Target, the HPt domain-containing protein from Bacteria candidate phyla: MTPRDGQLDESPVRMSLALGRVDGDKDLLEELVHTFQEDLSERVAALTAAIRRGDDQETFHAAHSLRGPLGILCAEKALALAEELETLGRAGRLGGAAAVGEAFEREMTKVAAFLSSFDWKSL
Starting nanobody, with residues numbered sequentially along each chain: QVQLAESGGGLVQPGGSLRLSCSASGGDIDDYDLGWYRQAPGKQRELVASISSGGGGYTNYADSVKGRFTISRDNVEKRVYLEMNNLKPEDTAVYYCNAMDEYEVYWGQGTQVTVSS

Computed backbone of the complex, before any changes:
């Protein structure tokens, strides 16, 4: 169905796949999304602040804490960026982390906008 | 595969306290987000509290339980706890332990909490 030769705006969250991760429980998925929305800005802010101050241990912990929520929600681009930041933090190699952190913030802005406007009836 | 078992539910009067415990087996829990959900009869399952994996210890609580309930985890003993204080009749529900990572969601069988005057 999805041709590779066309320009498609990939959704920052693949909600139909996320439904599969919760065994089709739409009400549970909606609850997880609302919980994640409340938590999202604080966790992103913690990660961004850790990168700015060069705190590799906190960069690792903050990025690691985002993997579960992002994975369950099938936010694949955001998850990949969080994993990259986790790796940089674990290795103590924050020299390139600012650029990855900026990309992560941009992707998380897309994730947040998607979640706040999502039509649950469409699912 | 992780298997979860809740305990500590029961009957309590309004204003009382309970401590729920959830034990995990079949693997380490270090990399899982852990949580407690509840479901009252005829209602949908709702989040009560969650605590992130890793050393950061990020928590989240439903507005209805903030200041009354506390989630904690013990990765060595493979347990997650819910301290419930100042219980109200509206807290009556089956409480489920939950563990999730980026691929899997695991549930316990549930423990009944009944708050009745």
């Amino acid at each position: 169905m999805t041709p590779r030769d066309g320009q498609l705006d990939e959704s920052p969250v693949r909600m139909s796949l996320a439904l599969g991760r919760v065994d089709g429980d739409k009400d549970l998925l909606e609850e997880l999304v609302h919980t994640f929305q409340e938590d999202l800005s604080e966790r992103v802010a913690a990660l961004t602040a850790a990168i700015r101050r060069g705190d590799d241990q906190e960069t690792f912990h903050a990025a690691h804490s985002l993997r579960g929520p992002l994975g369950i929600l099938c936010a694949e681009k955001a998850l990949a960026l969080a994993e990259e930041l986790e790796t940089l933090g674990r290795a103590g190699r924050l020299g390139g982390a600012a650029a990855v952190g900026e990309a992560f913030e941009r992707e998380m802005t897309k994730v947040a906008a998607f979640l706040s406007s999502f039509d649950w009836k469409s699912l | 595969q992780v298997q979860l078992a809740e305990s500590g539910g029961g009957l309590v009067q309004p204003g009382g306290s309970l401590r729920l415990s959830c034990s995990a087996s079949g693997g380490d829990i270090d990399d899982y987000d852990l949580g407690w959900y509840r479901q009252a009869p005829g209602k949908q399952r709702e989040l009560v509290a969650s605590i992130s994996s890793g050393g950061g210890g990020y928590t989240n609580y439903a507005d209805s339980v903030k200041g009354r309930f506390t989630i904690s985890r013990d990765n060595v003993e493979k347990r997650v706890y819910l301290e419930m204080n100042n219980l109200k009749p509206e807290d009556t529900a089956v409480y489920y332990c939950n563990a999730m990572d980026e691929y899997e969601v695991y549930w316990g069988q549930g423990t009944q909490v009944t708050v009745s005057s």

The structures and binding effects described here are computed, not measured, so experiments may tell a different story.

The mutant D101N/E104S changes two acidic residues in CDR3. In the starting design, D101 lies lightly against target residues G68 and I72, and E104 makes only slight contact with I72. The mutant is predicted to bind better, and it becomes the working design. N101 and S104 keep the same light contacts, while the backbone of the binder's G54 gains an H-bond to target H64. A likely reason is that uncharged side chains suit the nonpolar surface of I72 better than acids do, though the two mutations are not separated here.

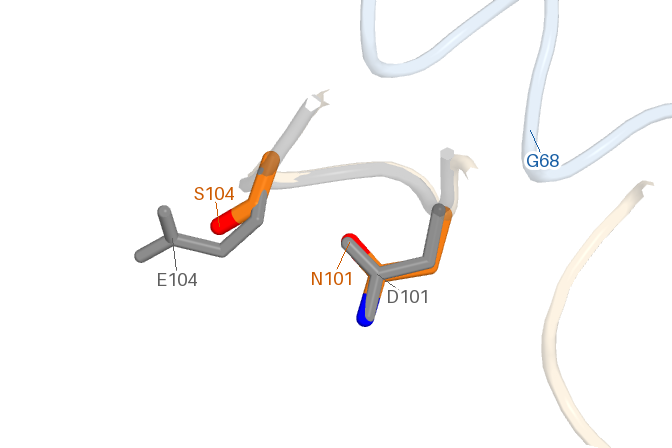
Close-up of D101N/E104S near target residue G68, with the old side chains in gray, the new ones in orange and the target's residues in blue. Only one of the repeated predictions is pictured each time, with dashes for its possible hydrogen bonds; a bond that most other predictions lack is treated as absent in the text.

N101D/Y103G puts the aspartate back at 101 and strips the side chain from 103, also in CDR3. N101 sits lightly by target G68 and I72, while Y103 holds target R21 through a backbone H-bond. Computed binding stays about level, so the working design is unchanged. D101 returns to the same light contacts and G103 keeps the backbone H-bond to R21, but the H-bond from G54 to H64 disappears. Since glycine still has the backbone that makes the R21 bond, the tyrosine side chain may matter little here, unless the two mutations offset each other.

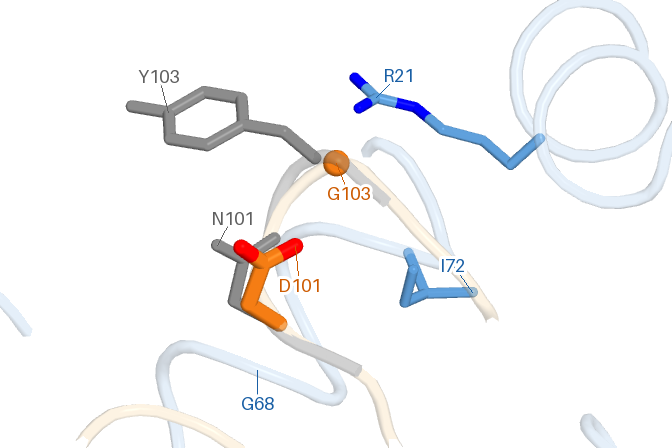
Close-up of N101D/Y103G with target residues R21, G68 and I72.

Y58R/S104T pairs a CDR2 mutation with one in CDR3. Y58 lies across target residues R43, A46, A62 and S65 and makes an H-bond to target E58, whereas S104 has only a light contact with I72. This mutant is predicted to bind much worse, and the working design stays. The model gives no reliable placement for the new side chains. One plausible cause is the loss of the aromatic ring from a broad contact area, with a positive charge arriving near the target's own R43.

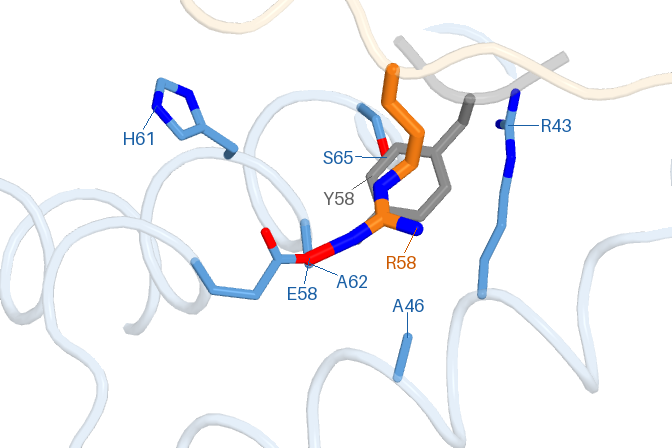
Close-up of Y58R with target residues R43, A46, E58, H61, A62 and S65.

D30N/E102L removes an acid from CDR1 and another from CDR3. D30 has no steady contact with the target. E102 forms a salt bridge with target R67 and also touches G71, although target E83, of like charge, is close by. The predicted effect on binding is strongly negative, and the working design is kept. The new contacts cannot be read with confidence. Leucine cannot form a salt bridge with R67, which probably accounts for at least part of the loss; the share due to D30N is unknown.

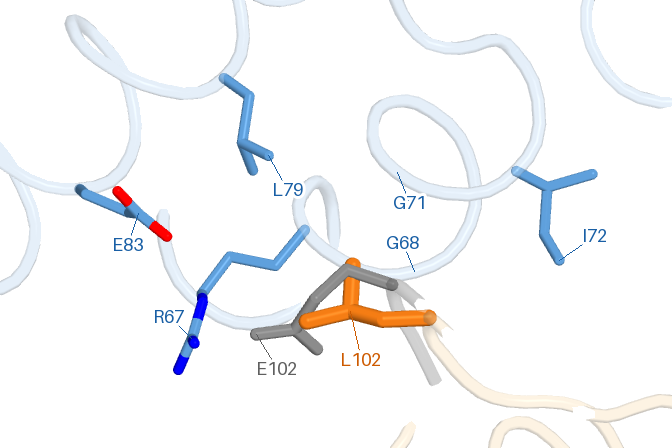
Close-up of E102L with target residues R67, G68, G71, I72, L79 and E83.

D30E/Y58R lengthens the CDR1 acid, which has no steady target contact, and again replaces the CDR2 tyrosine that covers R43, A46, A62 and S65 and bonds to E58. Computed binding goes down sharply, so the working design remains in place. Again the modelled interface is too uncertain to describe. D30E preserves the charge at a position without steady contacts, so the loss of the tyrosine ring is the likelier problem, though the pair does not prove it.

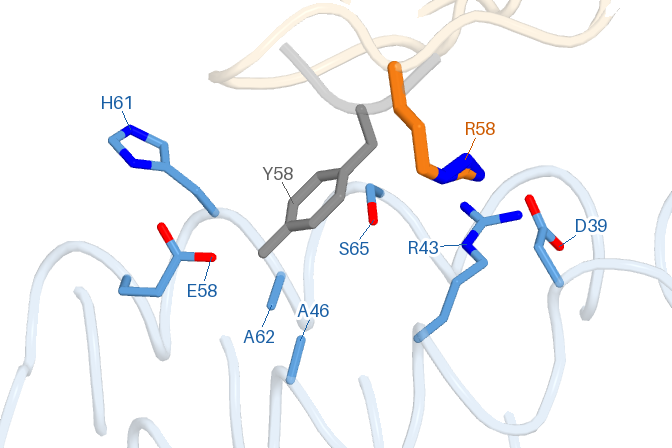
Close-up of Y58R with target residues D39, R43, A46, E58, H61, A62 and S65.

D33L/N101Y affects CDR1 and CDR3 together. D33 makes light contact with target S65, G68 and P69, and N101 with G68 and I72. The pair is predicted to diminish binding by a wide margin, leaving the working design as it was. Where the new side chains settle is unclear. Leucine gives up the charge and polarity of D33, while tyrosine brings much more bulk to 101; either change could be harmful, and this mutant cannot tell them apart.

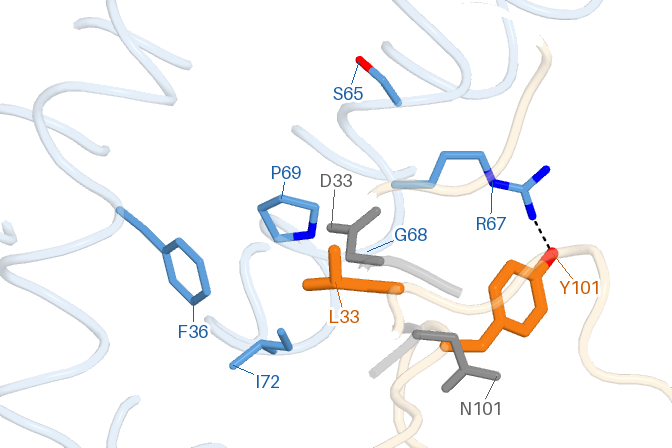
Close-up of D33L/N101Y with target residues F36, S65, R67, G68, P69 and I72.

G55L/G56W fills in two neighbouring glycines of CDR2, both of which lie lightly against target H61. The mutant is predicted to bind worse, and the working design carries on. No dependable contacts can be assigned to L55 or W56. A large side chain at either position may crowd a place where the binder previously had almost no side-chain volume.

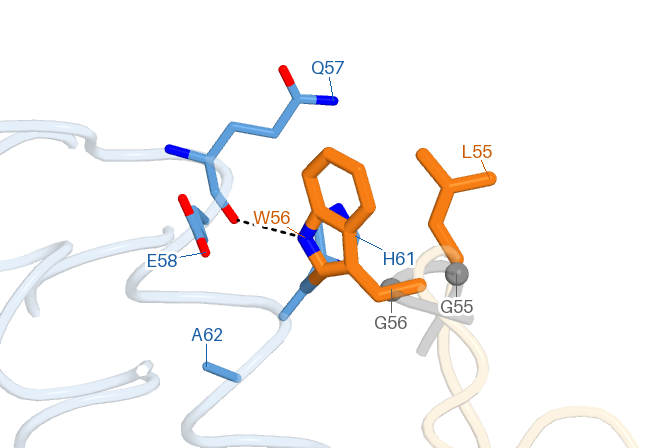
Close-up of G55L/G56W with target residues Q57, E58, H61 and A62.

D33N/G55P makes a subtler change in CDR1 and a stiffer one in CDR2. D33 rests lightly by target S65, G68 and P69, and G55 by H61. Computed binding goes down, so neither mutation is carried forward. N33 makes an H-bond to the backbone of S65, and the backbone of P55 makes one to H61. Elsewhere, Y37 moves its contact from target L32 to T35, W107 reaches L32, and two H-bonds are lost: G54 to H64 and Y58 to E58. The gains and losses are mixed, and the contacts do not clearly explain the result.

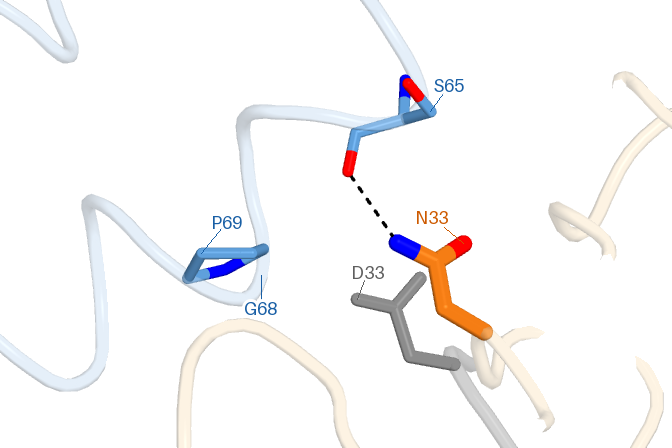
Close-up of D33N with target residues S65, G68 and P69.

G56H/Y58I changes two CDR2 positions. G56 has a light contact with target H61; Y58 covers R43, A46, A62 and S65 and bonds to E58. The predicted effect on binding is negative and large, and the working design holds. The model does not settle on trustworthy new contacts. Isoleucine is nonpolar but has neither an aromatic ring nor a hydroxyl, so it probably cannot replace what tyrosine does here, while the effect of histidine at 56 remains unseparated.

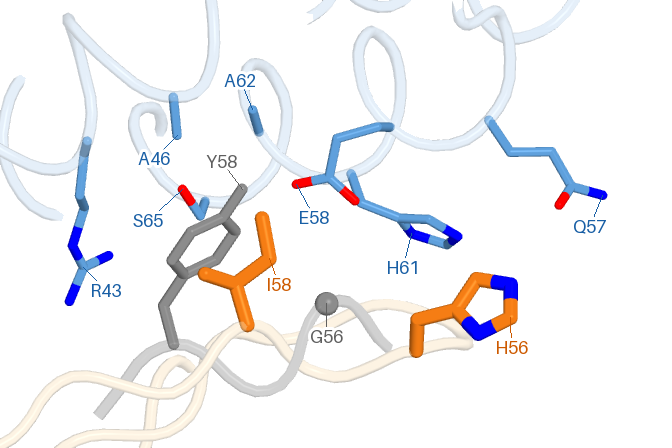
Close-up of G56H/Y58I with target residues R43, A46, Q57, E58, H61, A62 and S65.

Y58R/V105L combines arginine at the CDR2 tyrosine position with a larger aliphatic residue in CDR3. Y58 has the contacts already described, and V105 sits against target I72. The mutant is predicted to bind worse, so the working design does not change. This time the contacts can be read: R58 forms a salt bridge with target E58 and lies on H61, while L105 meets L32 instead of I72. The whole binder shifts. R45 gains a salt bridge with E31, Y37 swaps L32 for T35, and M100 reaches G68, but L47 loses T35 and N60 loses D39. The new salt bridges apparently do not make up for the contacts given away.

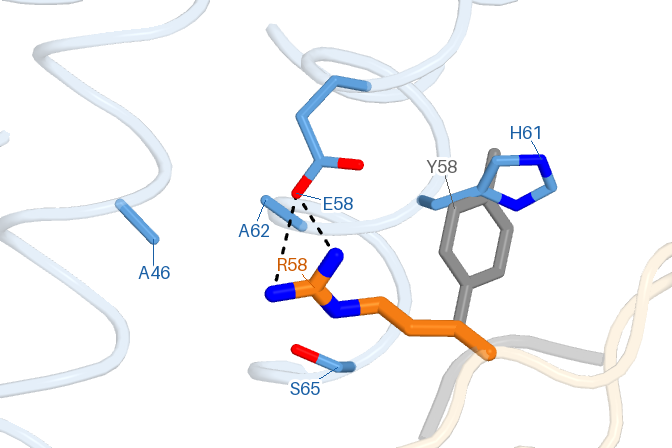
Close-up of Y58R with target residues A46, E58, H61, A62 and S65, with the old binder laid onto the new pose.

L34M/S52A alters a CDR1 residue with no steady target contact and a CDR2 serine that touches target S65. The mutant is predicted to bind much better, and it becomes the working design. M34 still has no steady contact, and A52 now lies lightly by H64. The binder shifts: D33 gains an H-bond to H64, Y37 moves from L32 to T35, and M100 reaches G68, while L47 loses T35 and S53 loses its H-bond to H64. The smaller alanine may help the binder settle into this new position, but the credit cannot be divided between the two mutations.

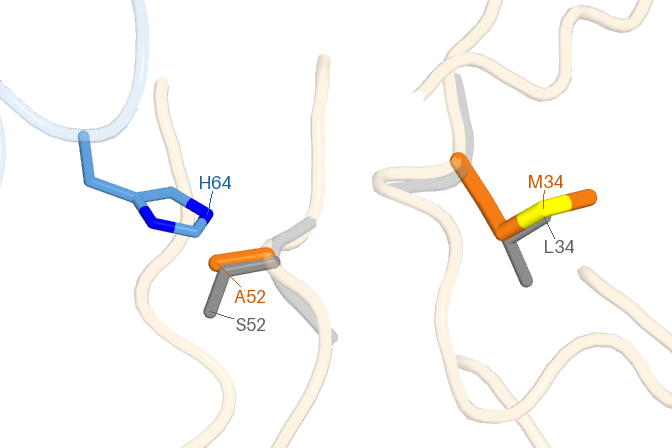
Close-up of L34M/S52A with target residue H64, with the old binder laid onto the new pose.

D33H/S53E changes two binder residues near the same target histidine. D33, in CDR1, has an H-bond to H64, and S53, in CDR2, makes light contact with it. Computed binding drops heavily, and the working design is retained. The new contacts are not resolved with any certainty. Histidine lacks the acidic group that D33 offers to H64, which may be costly, although the longer, charged glutamate at 53 could also contribute.

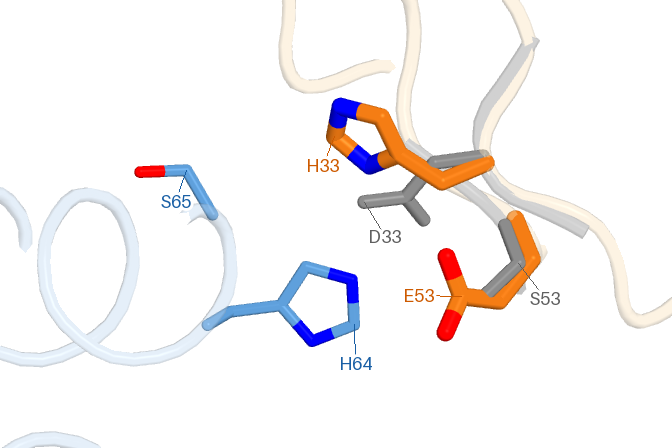
Close-up of D33H/S53E with target residues H64 and S65, with the mutant laid onto the earlier design's pose.

M100L/N101L puts two leucines side by side in CDR3. M100 reaches target F36, G68, P69 and I72, a largely nonpolar patch, and N101 lies lightly by G68 and I72. The mutant is predicted to bind much worse, leaving the working design in place. The model offers no firm view of the new contacts. Leucine is nonpolar like methionine, so polarity alone does not explain a loss at 100; its shorter, branched shape may fit less well, or the loss of the polar N101 may be the cause.

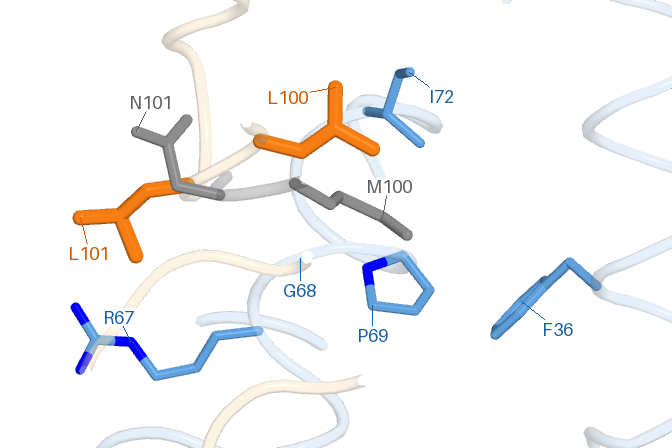
Close-up of M100L/N101L with target residues F36, R67, G68, P69 and I72.

T59A/Y103F trims one hydroxyl from CDR2 and another from CDR3. T59 has no steady target contact, and Y103 lies lightly against R21 and I72. Predicted binding is essentially unchanged, so the working design stays. A59 remains without steady contact and F103 keeps the same light ones. Neither hydroxyl seems important to the modelled interface, which fits how little the contacts change.

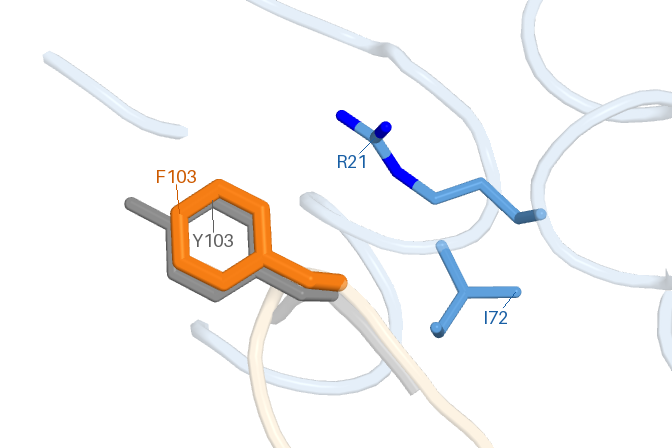
Close-up of Y103F with target residues R21 and I72.

D33E/V105I makes two conservative-looking changes, each adding length or bulk. D33 has its H-bond to target H64, and V105, in CDR3, sits against L32 and I72. The pair is predicted to diminish binding greatly, and the working design is kept. E33 forms a salt bridge with target R43 in place of the H64 bond, while I105 touches the same residues as valine did. The longer acid probably reaches past the partner that suits aspartate, but I105 is not cleared of blame.

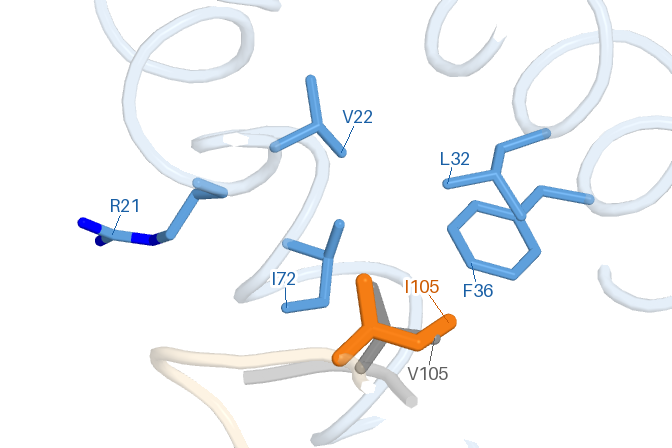
Close-up of V105I with target residues R21, V22, L32, F36 and I72.

D33H/Y103F places histidine at the CDR1 position again, now alongside the phenylalanine in CDR3. D33 bonds to H64, and Y103 has light contacts with R21 and I72. The predicted effect is strongly negative, so the working design is not replaced. H33 lies on target P69, and F103 keeps only its light contact with R21. The binder shifts, with L47 gaining T35, A52 gaining S65 and Y58 gaining R43, while Y37 loses T35 and M100 loses both G68 and P69. Y103F also appears in the nearly neutral T59A/Y103F mutant, so the loss of the acid at 33 is the likelier cause.

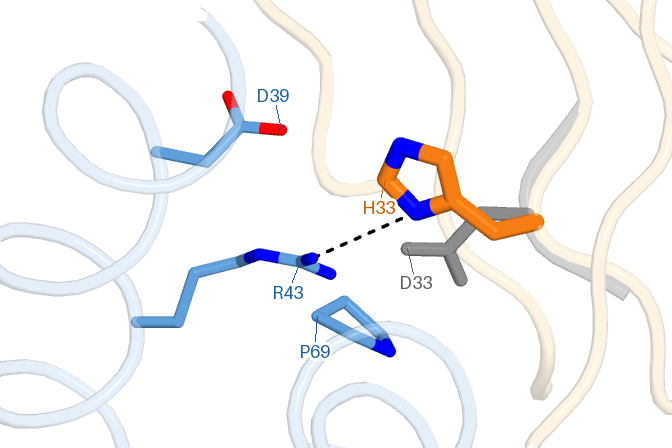
Close-up of D33H with target residues D39, R43 and P69, with the old binder laid onto the new pose.

The best design overall carries L34M, S52A, D101N and E104S, and is predicted to bind much better than the starting one: QVQLAESGGGLVQPGGSLRLSCSASGGDIDDYDMGWYRQAPGKQRELVASIASGGGGYTNYADSVKGRFTISRDNVEKRVYLEMNNLKPEDTAVYYCNAMNEYSVYWGQGTQVTVSS

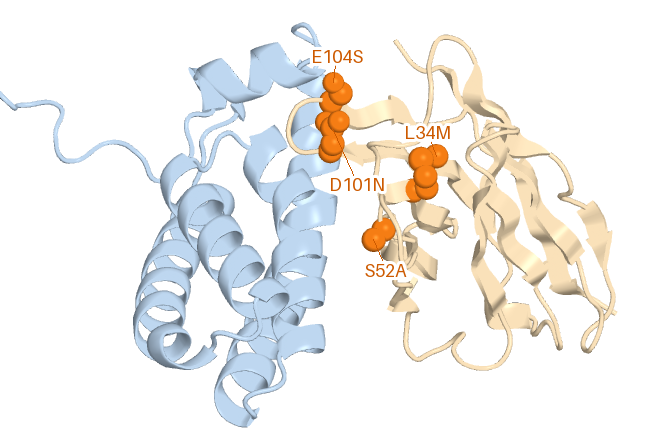
The whole final complex, with the target in pale blue, the binder in pale orange and the side chains that differ from the start shown as orange spheres.

For this target, the predictions favor a binder with an acid at each of two places and nonpolar or aromatic side chains around them. At 33, aspartate bonds to target H64 in the final model; leucine, asparagine, histidine and glutamate all appear in weaker predicted mutants, though always with a second mutation. At 102, glutamate pairs with target R67, and its one replacement, leucine, comes with a large predicted loss.

Position 58 favors tyrosine, which lies on target H61 in the final model. Arginine and isoleucine both coincide with predicted losses, even when arginine finds a salt bridge. M100 covers the patch formed by F36, G68, P69 and I72, and V105 sits on L32 and I72; larger aliphatic residues at 105 occur only in weaker mutants, but never alone. Y37 and W107 add aromatic contacts with T35 and L32, and neither has been varied.

The predictions also favor small residues at 52, 55 and 56, and uncharged ones at 101 and 104, although the evidence at 101 is weak because restoring its acid alongside Y103G changes little. Position 103 looks tolerant. The changes to avoid are bulk at the CDR2 glycines, loss of the aspartate at 33 or the glutamate at 102, and replacement of the tyrosine at 58.